# Shaping a minibinder against HigB-2

A tyrosine on a loop, close to a helix-borne phenylalanine, marks our site on the toxin HigB-2 from Bacillota. Every structure and binding effect that follows comes from computation, not measurement.

Target: MYEIVLYEDIQGNCPIQTFIDELDNKAQHEKNARVQFKQIMFCVEILKGSGTRTGEPYTKHIKEELWELRPGRNRILFFGWRNNTFVLLHAFQKTTRKTPPSEIQKAEREMQDWLNRVGH

Starting binder: QLSSDELARFIKGMRSTVENFLKKAKKSGISEEEAAAILDSFSEGMVSFFKDILKKRFGMDIGEDVIEAFFLMVLEDVYDDDDDDDDDDQ

Predicted structure:
Amino acid sequence: MYEIVLYEDIQGNCPIQTFIDELDNKAQHEKNARVQFKQIMFCVEILKGSGTRTGEPYTKHIKEELWELRPGRNRILFFGWRNNTFVLLHAFQKTTRKTPPSEIQKAEREMQDWLNRVGH
Amino acid sequence: QLSSDELARFIKGMRSTVENFLKKAKKSGISEEEAAAILDSFSEGMVSFFKDILKKRFGMDIGEDVIEAFFLMVLEDVYDDDDDDDDDDQ
């Protein structure tokens, strides 16, 4: 079983928490948002239990150490840290077939920030 | 508890069961809305079975509503022709 940790920047902002809060707020009056929230819950549980072993369509390798979790129409960029831990960097809603380069670049900066401040 | 490999195999089997049914429904001309209604009406035992196995064998206490949301994810994937195929091509 793997540990899940959420990335926080130097100011203490947590992009994953921000995304979840926005989705939860929408879920109060949108059926689709509630379903999306539960799909994220399911995929995170799979990541905790089996890591990336289930493969596609749940996880996809992006480049180097960067991975993508694929809960329905949402995406969560993450990387493996210290053998038994996954760090969730940020989430976005899929609007195109390919992950935008800007999201990948953002995740690379978040990963580097984590490694520099928290350690390898 | 069972290994991560055994959990991964169970999850793949769980998805395949639902996915195979939905692919046949789509090929037969059943709409996404009809398939969702059919899945909702007959999946109760299947959802309960998967929940029970996940909890008892893998220590994963996942609510039935979460498993239902996963089934809807599979439904969306089957009825969406090629939304994810290009995301990881490099």
């Amino acid at each position: 079983m793997y540990e899940i940790v959420l990335y926080e920047d130097i100011q203490g902002n947590c992009p994953i928490q921000t995304f979840i809060d926005e989705l939860d707020n929408k879920a109060q009056h949108e059926k689709n948002a509630r379903v999306q929230f539960k799909q994220i819950m399911f995929c995170v549980e799979i990541l905790k239990g089996s890591g990336t072993r289930t493969g596609e369509p749940y996880t996809k390798h992006i480049k180097e150490e960067l991975w993508e979790l694929r809960p329905g129409r949402n995406r969560i960029l993450f990387f493996g840290w210290r053998n038994n831990t996954f760090v969730l960097l940020h989430a976005f809603q899929k609007t195109t077939r390919k992950t935008p380069p800007s999201e990948i670049q953002k995740a690379e900066r978040e990963m580097q920030d984590w490694l520099n401040r928290v350690g390898h | 508890q069972l290994s991560s490999d055994e959990l991964a195999r169970f999850i793949k089997g769980m998805r395949s069961t639902v996915e195979n049914f939905l692919k046949k429904a789509k090929k037969s001309g059943i709409s996404e809305e009809e398939a969702a209604a059919i899945l909702d009406s007959f999946s109760e035992g299947m959802v309960s079975f998967f929940k029970d196995i996940l909890k008892k064998r893998f220590g994963m206490d996942i609510g039935e509503d979460v498993i239902e949301a996963f089934f809807l994810m599979v439904l969306e994937d089957v009825y969406d022709d090629d939304d994810d195929d290009d995301d990881d091509d490099q």

The 90-residue binder meets the target mainly through its first and third helices and ends in an aspartate-rich tail. Each candidate makes its swaps in the current lead, the best design so far, and is compared with it.

## p.Glu76Gln

Problem: Is p.Glu76Gln expected to enhance or reduce affinity?

Solution: It is expected to enhance it, and becomes the lead. In helix 3, Glu76 grazes target Gln39 and Arg73, while neutral Gln76 grazes only Gln39. These faint contacts do not explain the gain.

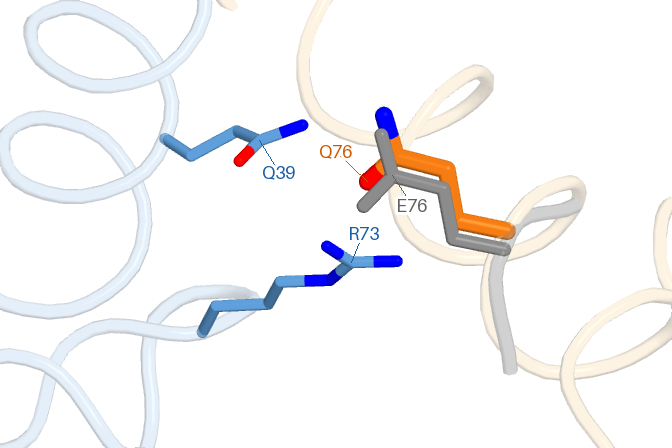
The swap p.Glu76Gln near target Gln39 and Arg73, with the old side chain gray, the new orange and target residues blue. In every panel, a dashed line is a polar contact in that particular model; the text counts only contacts that most of the models share.

## p.Ala69Gly and p.Phe70Arg

Problem: Would p.Ala69Gly with p.Phe70Arg be a step backward?

Solution: Yes, predicted binding worsens sharply, leaving no reliable pose. In helix 3, Ala69 meets target Lys38 and Gln39, and Phe70 rests against target Phe42 and Tyr58. Glycine may loosen the helix, or arginine may bring charge into an aromatic patch; we cannot separate the two.

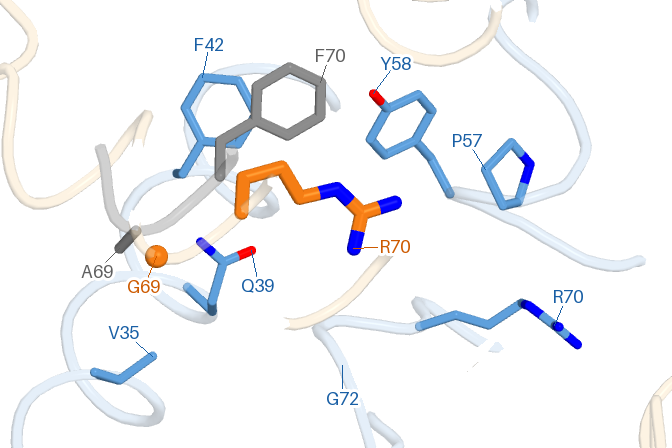
The swaps p.Ala69Gly and p.Phe70Arg, with target Gln39, Phe42 and Tyr58.

## p.Ser4Pro

Problem: Is p.Ser4Pro harmful or helpful to the complex?

Solution: Neither, by prediction, so we keep serine. Proline, often tolerated at a helix's start, loses the hydrogen bond to target Gly49's backbone but keeps contact with target Ser50 and Arg53.

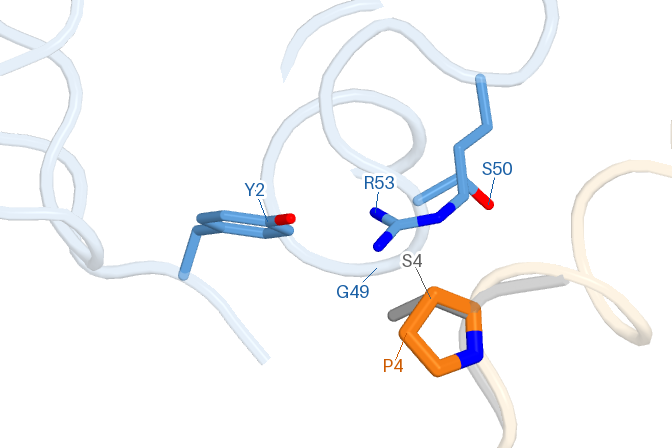
The swap p.Ser4Pro, with target Gly49, Ser50 and Arg53.

## p.Ala8Glu and p.Gln76Arg

Problem: Could p.Ala8Glu with p.Gln76Arg boost binding?

Solution: No, predicted binding falls steeply, and the placement becomes uncertain. Ala8, in helix 1, nestles against target Ser50, Arg53 and Thr54, where glutamate may not fit. Arginine at the lightly engaged position 76 could also be responsible.

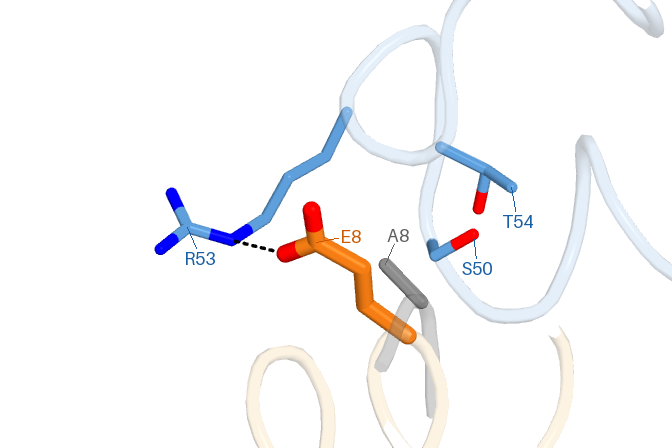
The swap p.Ala8Glu, with target Ser50, Arg53 and Thr54.

## p.Ser4Asp and p.Phe58Leu

Problem: Should p.Ser4Asp with p.Phe58Leu raise or lower affinity?

Solution: It is expected to lower it greatly, with no dependable pose. Ser4 hydrogen-bonds to target Gly49 and Ser50; binder Phe58, in helix 2, merely brushes target Met1. Added charge or a disturbed binder fold might be the cause.

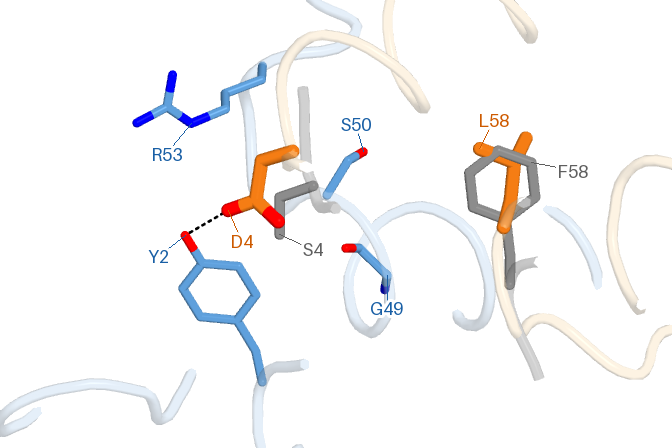
The swaps p.Ser4Asp and p.Phe58Leu, with target Gly49, Ser50 and Arg53.

## p.Phe70Trp

Problem: Would p.Phe70Trp set this binder back?

Solution: Yes, badly, in the prediction: no trustworthy complex forms. Tryptophan is still aromatic, but in this lead its larger ring may not fit where phenylalanine meets target Phe42 and Tyr58.

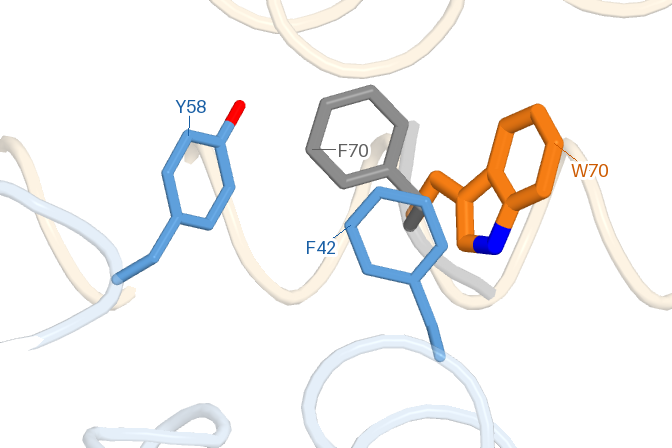
The swap p.Phe70Trp, with target Phe42 and Tyr58.

## p.Phe70Tyr and p.Asp89Glu

Problem: Does p.Phe70Tyr with p.Asp89Glu harm or help?

Solution: It is predicted to harm greatly, again without a reliable pose. Tyrosine adds a hydroxyl to the ring facing target Phe42 and Tyr58, while glutamate preserves the tail's negative charge near target Glu56. The ring is the likelier suspect, though neither swap is isolated.

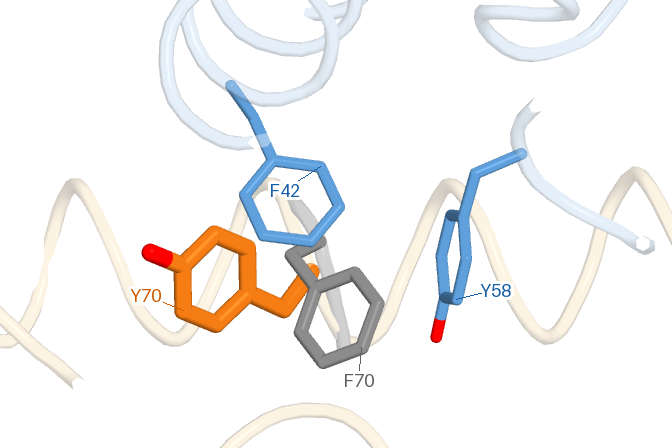
The swap p.Phe70Tyr, with target Phe42 and Tyr58.

## p.Arg15His and p.Phe70Trp

Problem: Could p.Arg15His with p.Phe70Trp tighten binding?

Solution: Yes, binding is predicted to improve, and both swaps enter the lead. His15, in helix 1, keeps arginine's contacts with target Pro57 and Tyr58, and Trp70 keeps phenylalanine's with target Phe42 and Tyr58. Each new ring also hydrogen-bonds to Tyr58. Since tryptophan alone fares so poorly, the shorter histidine may make room for it.

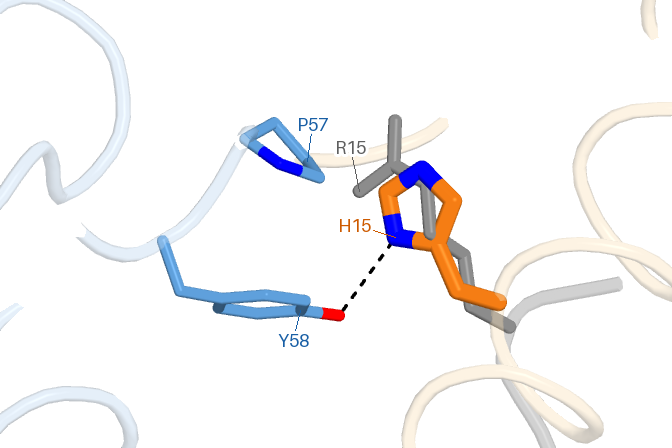
The swap p.Arg15His, with target Pro57 and Tyr58.

## p.Phe50Met and p.Asp85Asn

Problem: Is p.Phe50Met with p.Asp85Asn expected to strengthen or weaken binding?

Solution: It is expected to strengthen it, and both are carried forward. Neither old residue touches the target consistently. Now Met50, in helix 2, brushes target Phe42, which binder Ile62 leaves, and Asn85, in the tail, skims target Glu56, Lys60 and Arg70. Shedding charge near Glu56 may help, but neither swap can claim the credit.

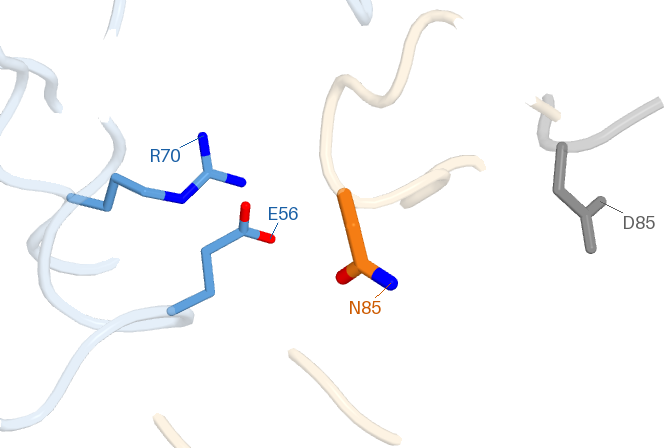
The swap p.Asp85Asn, with target Glu56 and Arg70 and the old binder laid onto the new pose.

## p.Ser4Pro

Problem: Would p.Ser4Pro be a step backward in this lead?

Solution: No, the prediction stands still, and so does the lead. Proline trades the hydrogen bond to target Gly49 for packing against target Ser50. Binder Asp80 also loses its salt bridge to target Arg73, at no evident cost.

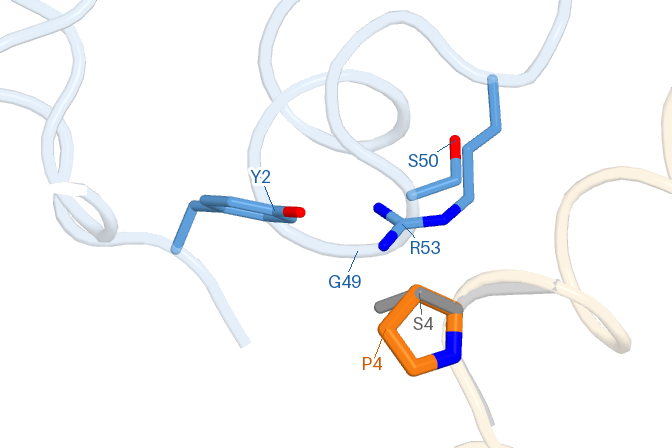
The swap p.Ser4Pro, with target Gly49, Ser50 and Arg53.

## p.Lys12Arg and p.Asp65Ser

Problem: Is p.Lys12Arg with p.Asp65Ser harmful or helpful?

Solution: Roughly neutral, as modelled, and neither is kept. In helix 1, Arg12 stays against target Thr54 and adds a hydrogen bond to target Arg53's backbone. In helix 3, Ser65 still touches target Lys38 but loses the salt bridge. The effects could cancel, or both could be small.

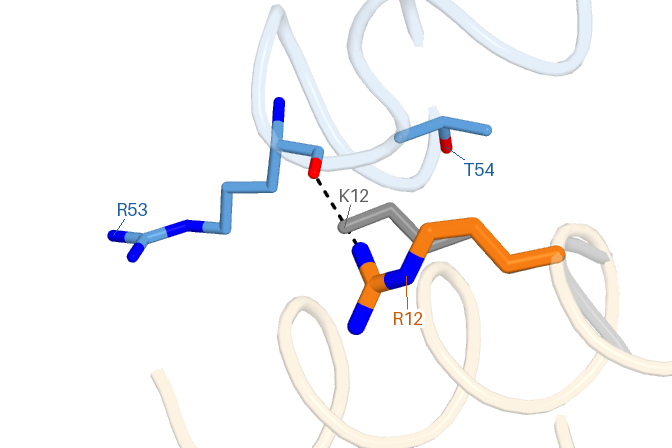
The swap p.Lys12Arg, with target Arg53 and Thr54.

## p.Ala8Glu and p.His15Lys

Problem: Could p.Ala8Glu with p.His15Lys boost affinity?

Solution: No, predicted affinity drops sharply, and no convincing pose remains. Glutamate may crowd target Arg53 and Thr54, while lysine removes the ring that hydrogen-bonds to target Tyr58. Either could suffice.

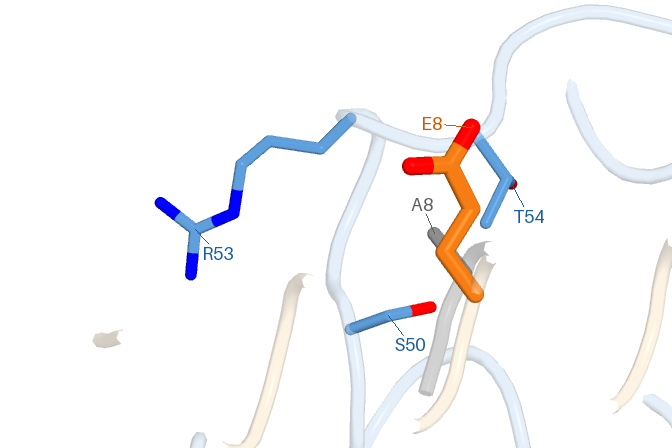
The swap p.Ala8Glu, with target Ser50, Arg53 and Thr54.

## p.Lys12Arg

Problem: Should p.Lys12Arg alone enhance or reduce affinity?

Solution: It is expected to do neither, so lysine stays. Arginine again touches target Thr54 and hydrogen-bonds to target Arg53's backbone. That bond may simply replace one with water.

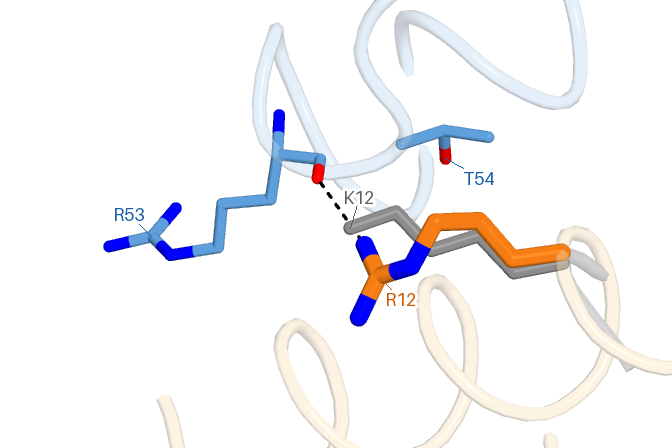
The swap p.Lys12Arg, with target Arg53 and Thr54.

## p.Ala8Gln

Problem: Would p.Ala8Gln be a step backward?

Solution: Yes, predicted binding worsens, and alanine stays. Glutamine still meets target Arg53 and Thr54, but binder Ile11 loses contact with Thr54 while binder Lys12 gains a hydrogen bond to its backbone. Extra bulk seems to shift helix 1, which would also fit both glutamate candidates.

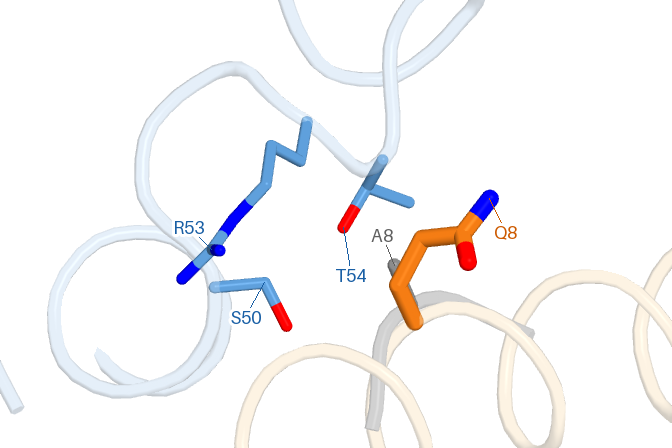
The swap p.Ala8Gln, with target Ser50, Arg53 and Thr54.

## p.Ile62Ala and p.Asp86Glu

Problem: Does p.Ile62Ala with p.Asp86Glu harm or help the complex?

Solution: It is predicted to harm it, and both are dropped. Alanine, in the loop before helix 3, loses isoleucine's contact with target Glu45. In the tail, Glu86 keeps the salt bridge to target Arg70 but loses aspartate's bridge to target Arg75 and backbone hydrogen bond to target Lys60. Binder Ala8 and Val66 also slip off target Thr54 and Met41, respectively. Either swap may contribute.

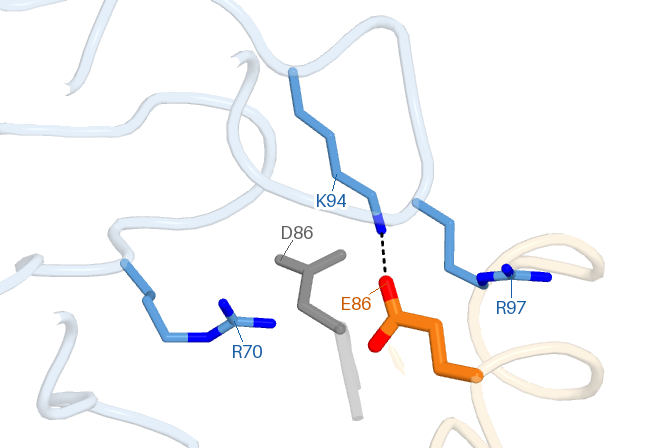
The swap p.Asp86Glu, with target Arg70, Lys94 and Arg97 and the old binder laid onto the new pose.

## p.Ser4Pro and p.Lys12Arg

Problem: Could p.Ser4Pro with p.Lys12Arg boost binding?

Solution: No, predicted binding stays level, and the lead holds. Pro4 gives up the hydrogen bond to target Gly49, and Arg12 gains one to target Arg53. Together they matter as little as they do apart.

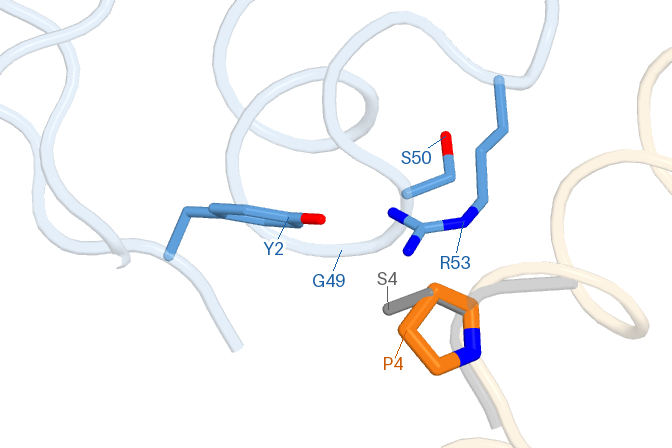
The swap p.Ser4Pro, with target Gly49, Ser50 and Arg53.

## p.Asp65Ser

Problem: Is p.Asp65Ser alone expected to raise or lower affinity?

Solution: It is expected to do neither, and aspartate stays. Serine keeps the contact with target Lys38 without the salt bridge, suggesting that this charge pair contributes little.

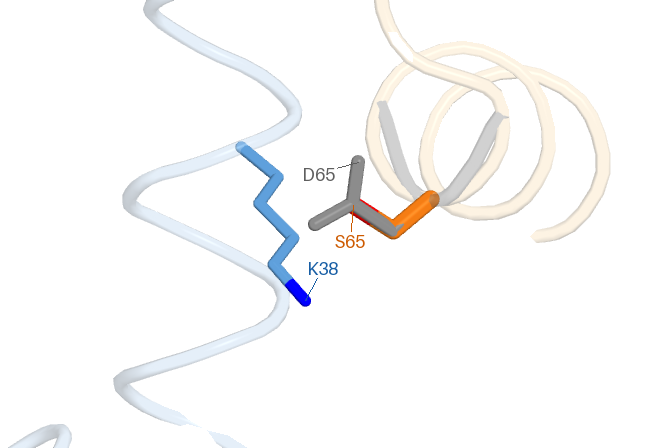
The swap p.Asp65Ser, with target Lys38.

## p.Gln1Glu

Problem: Would p.Gln1Glu set the binder back?

Solution: No, the prediction hardly moves, and glutamine stays. Both residues only graze target Arg53, probably because the chain's end is too mobile for firm charge pairing.

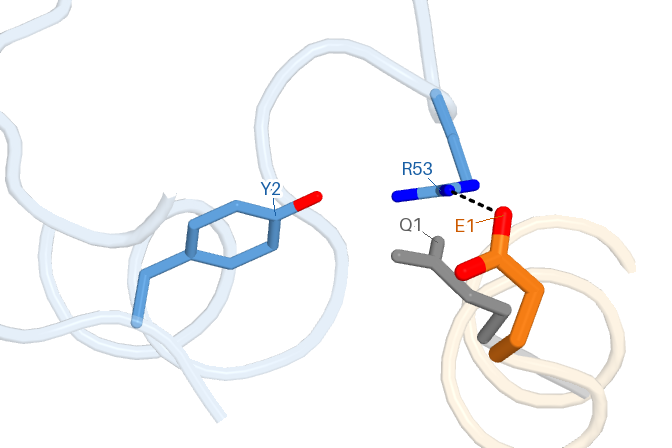
The swap p.Gln1Glu, with target Tyr2 and Arg53.

## What HigB-2 wants from a binder

The best design carries p.Arg15His, p.Phe50Met, p.Phe70Trp, p.Glu76Gln and p.Asp85Asn. Its interface is modelled with confidence, and its predicted binding is far better than the starting binder's.

Final binder: QLSSDELARFIKGMHSTVENFLKKAKKSGISEEEAAAILDSFSEGMVSFMKDILKKRFGMDIGEDVIEAWFLMVLQDVYDDDDDNDDDDQ

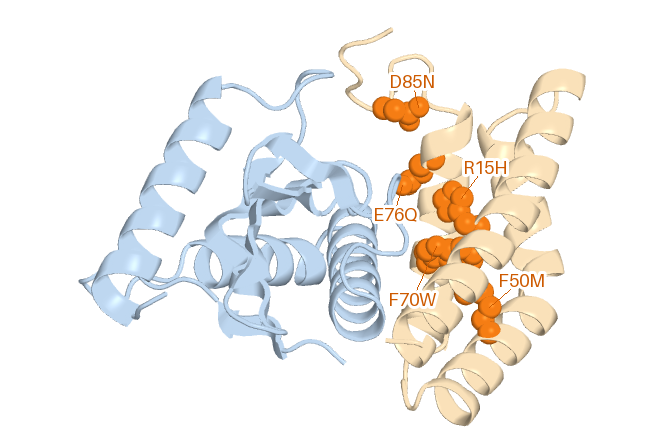
The final complex, with the target pale blue, the binder pale orange and the changed side chains as orange spheres.

The predictions favor a nonpolar core, with binder Ile11, Val66, Trp70 and Met73 covering target Phe42, Ile46 and Tyr58 between them. His15 and Trp70 are favored as a pair, both hydrogen-bonding to target Tyr58. Binder position 8 prefers a small side chain, and position 76 neutral glutamine, which hydrogen-bonds to target Gln39 in the final model.

At the edges, the predictions favor keeping binder Ile62 against target Glu45, and tail aspartates, including Asp86, against the target's lysines and arginines. Binder Met50 and Asn85 are supported only together. Positions 1, 12 and 65 tolerate the swaps tried, and position 4 accepts proline.

The predictions argue against bulk at binder position 8, against Trp70 alongside Arg15, and against judging a swap by a single polar contact gained or lost.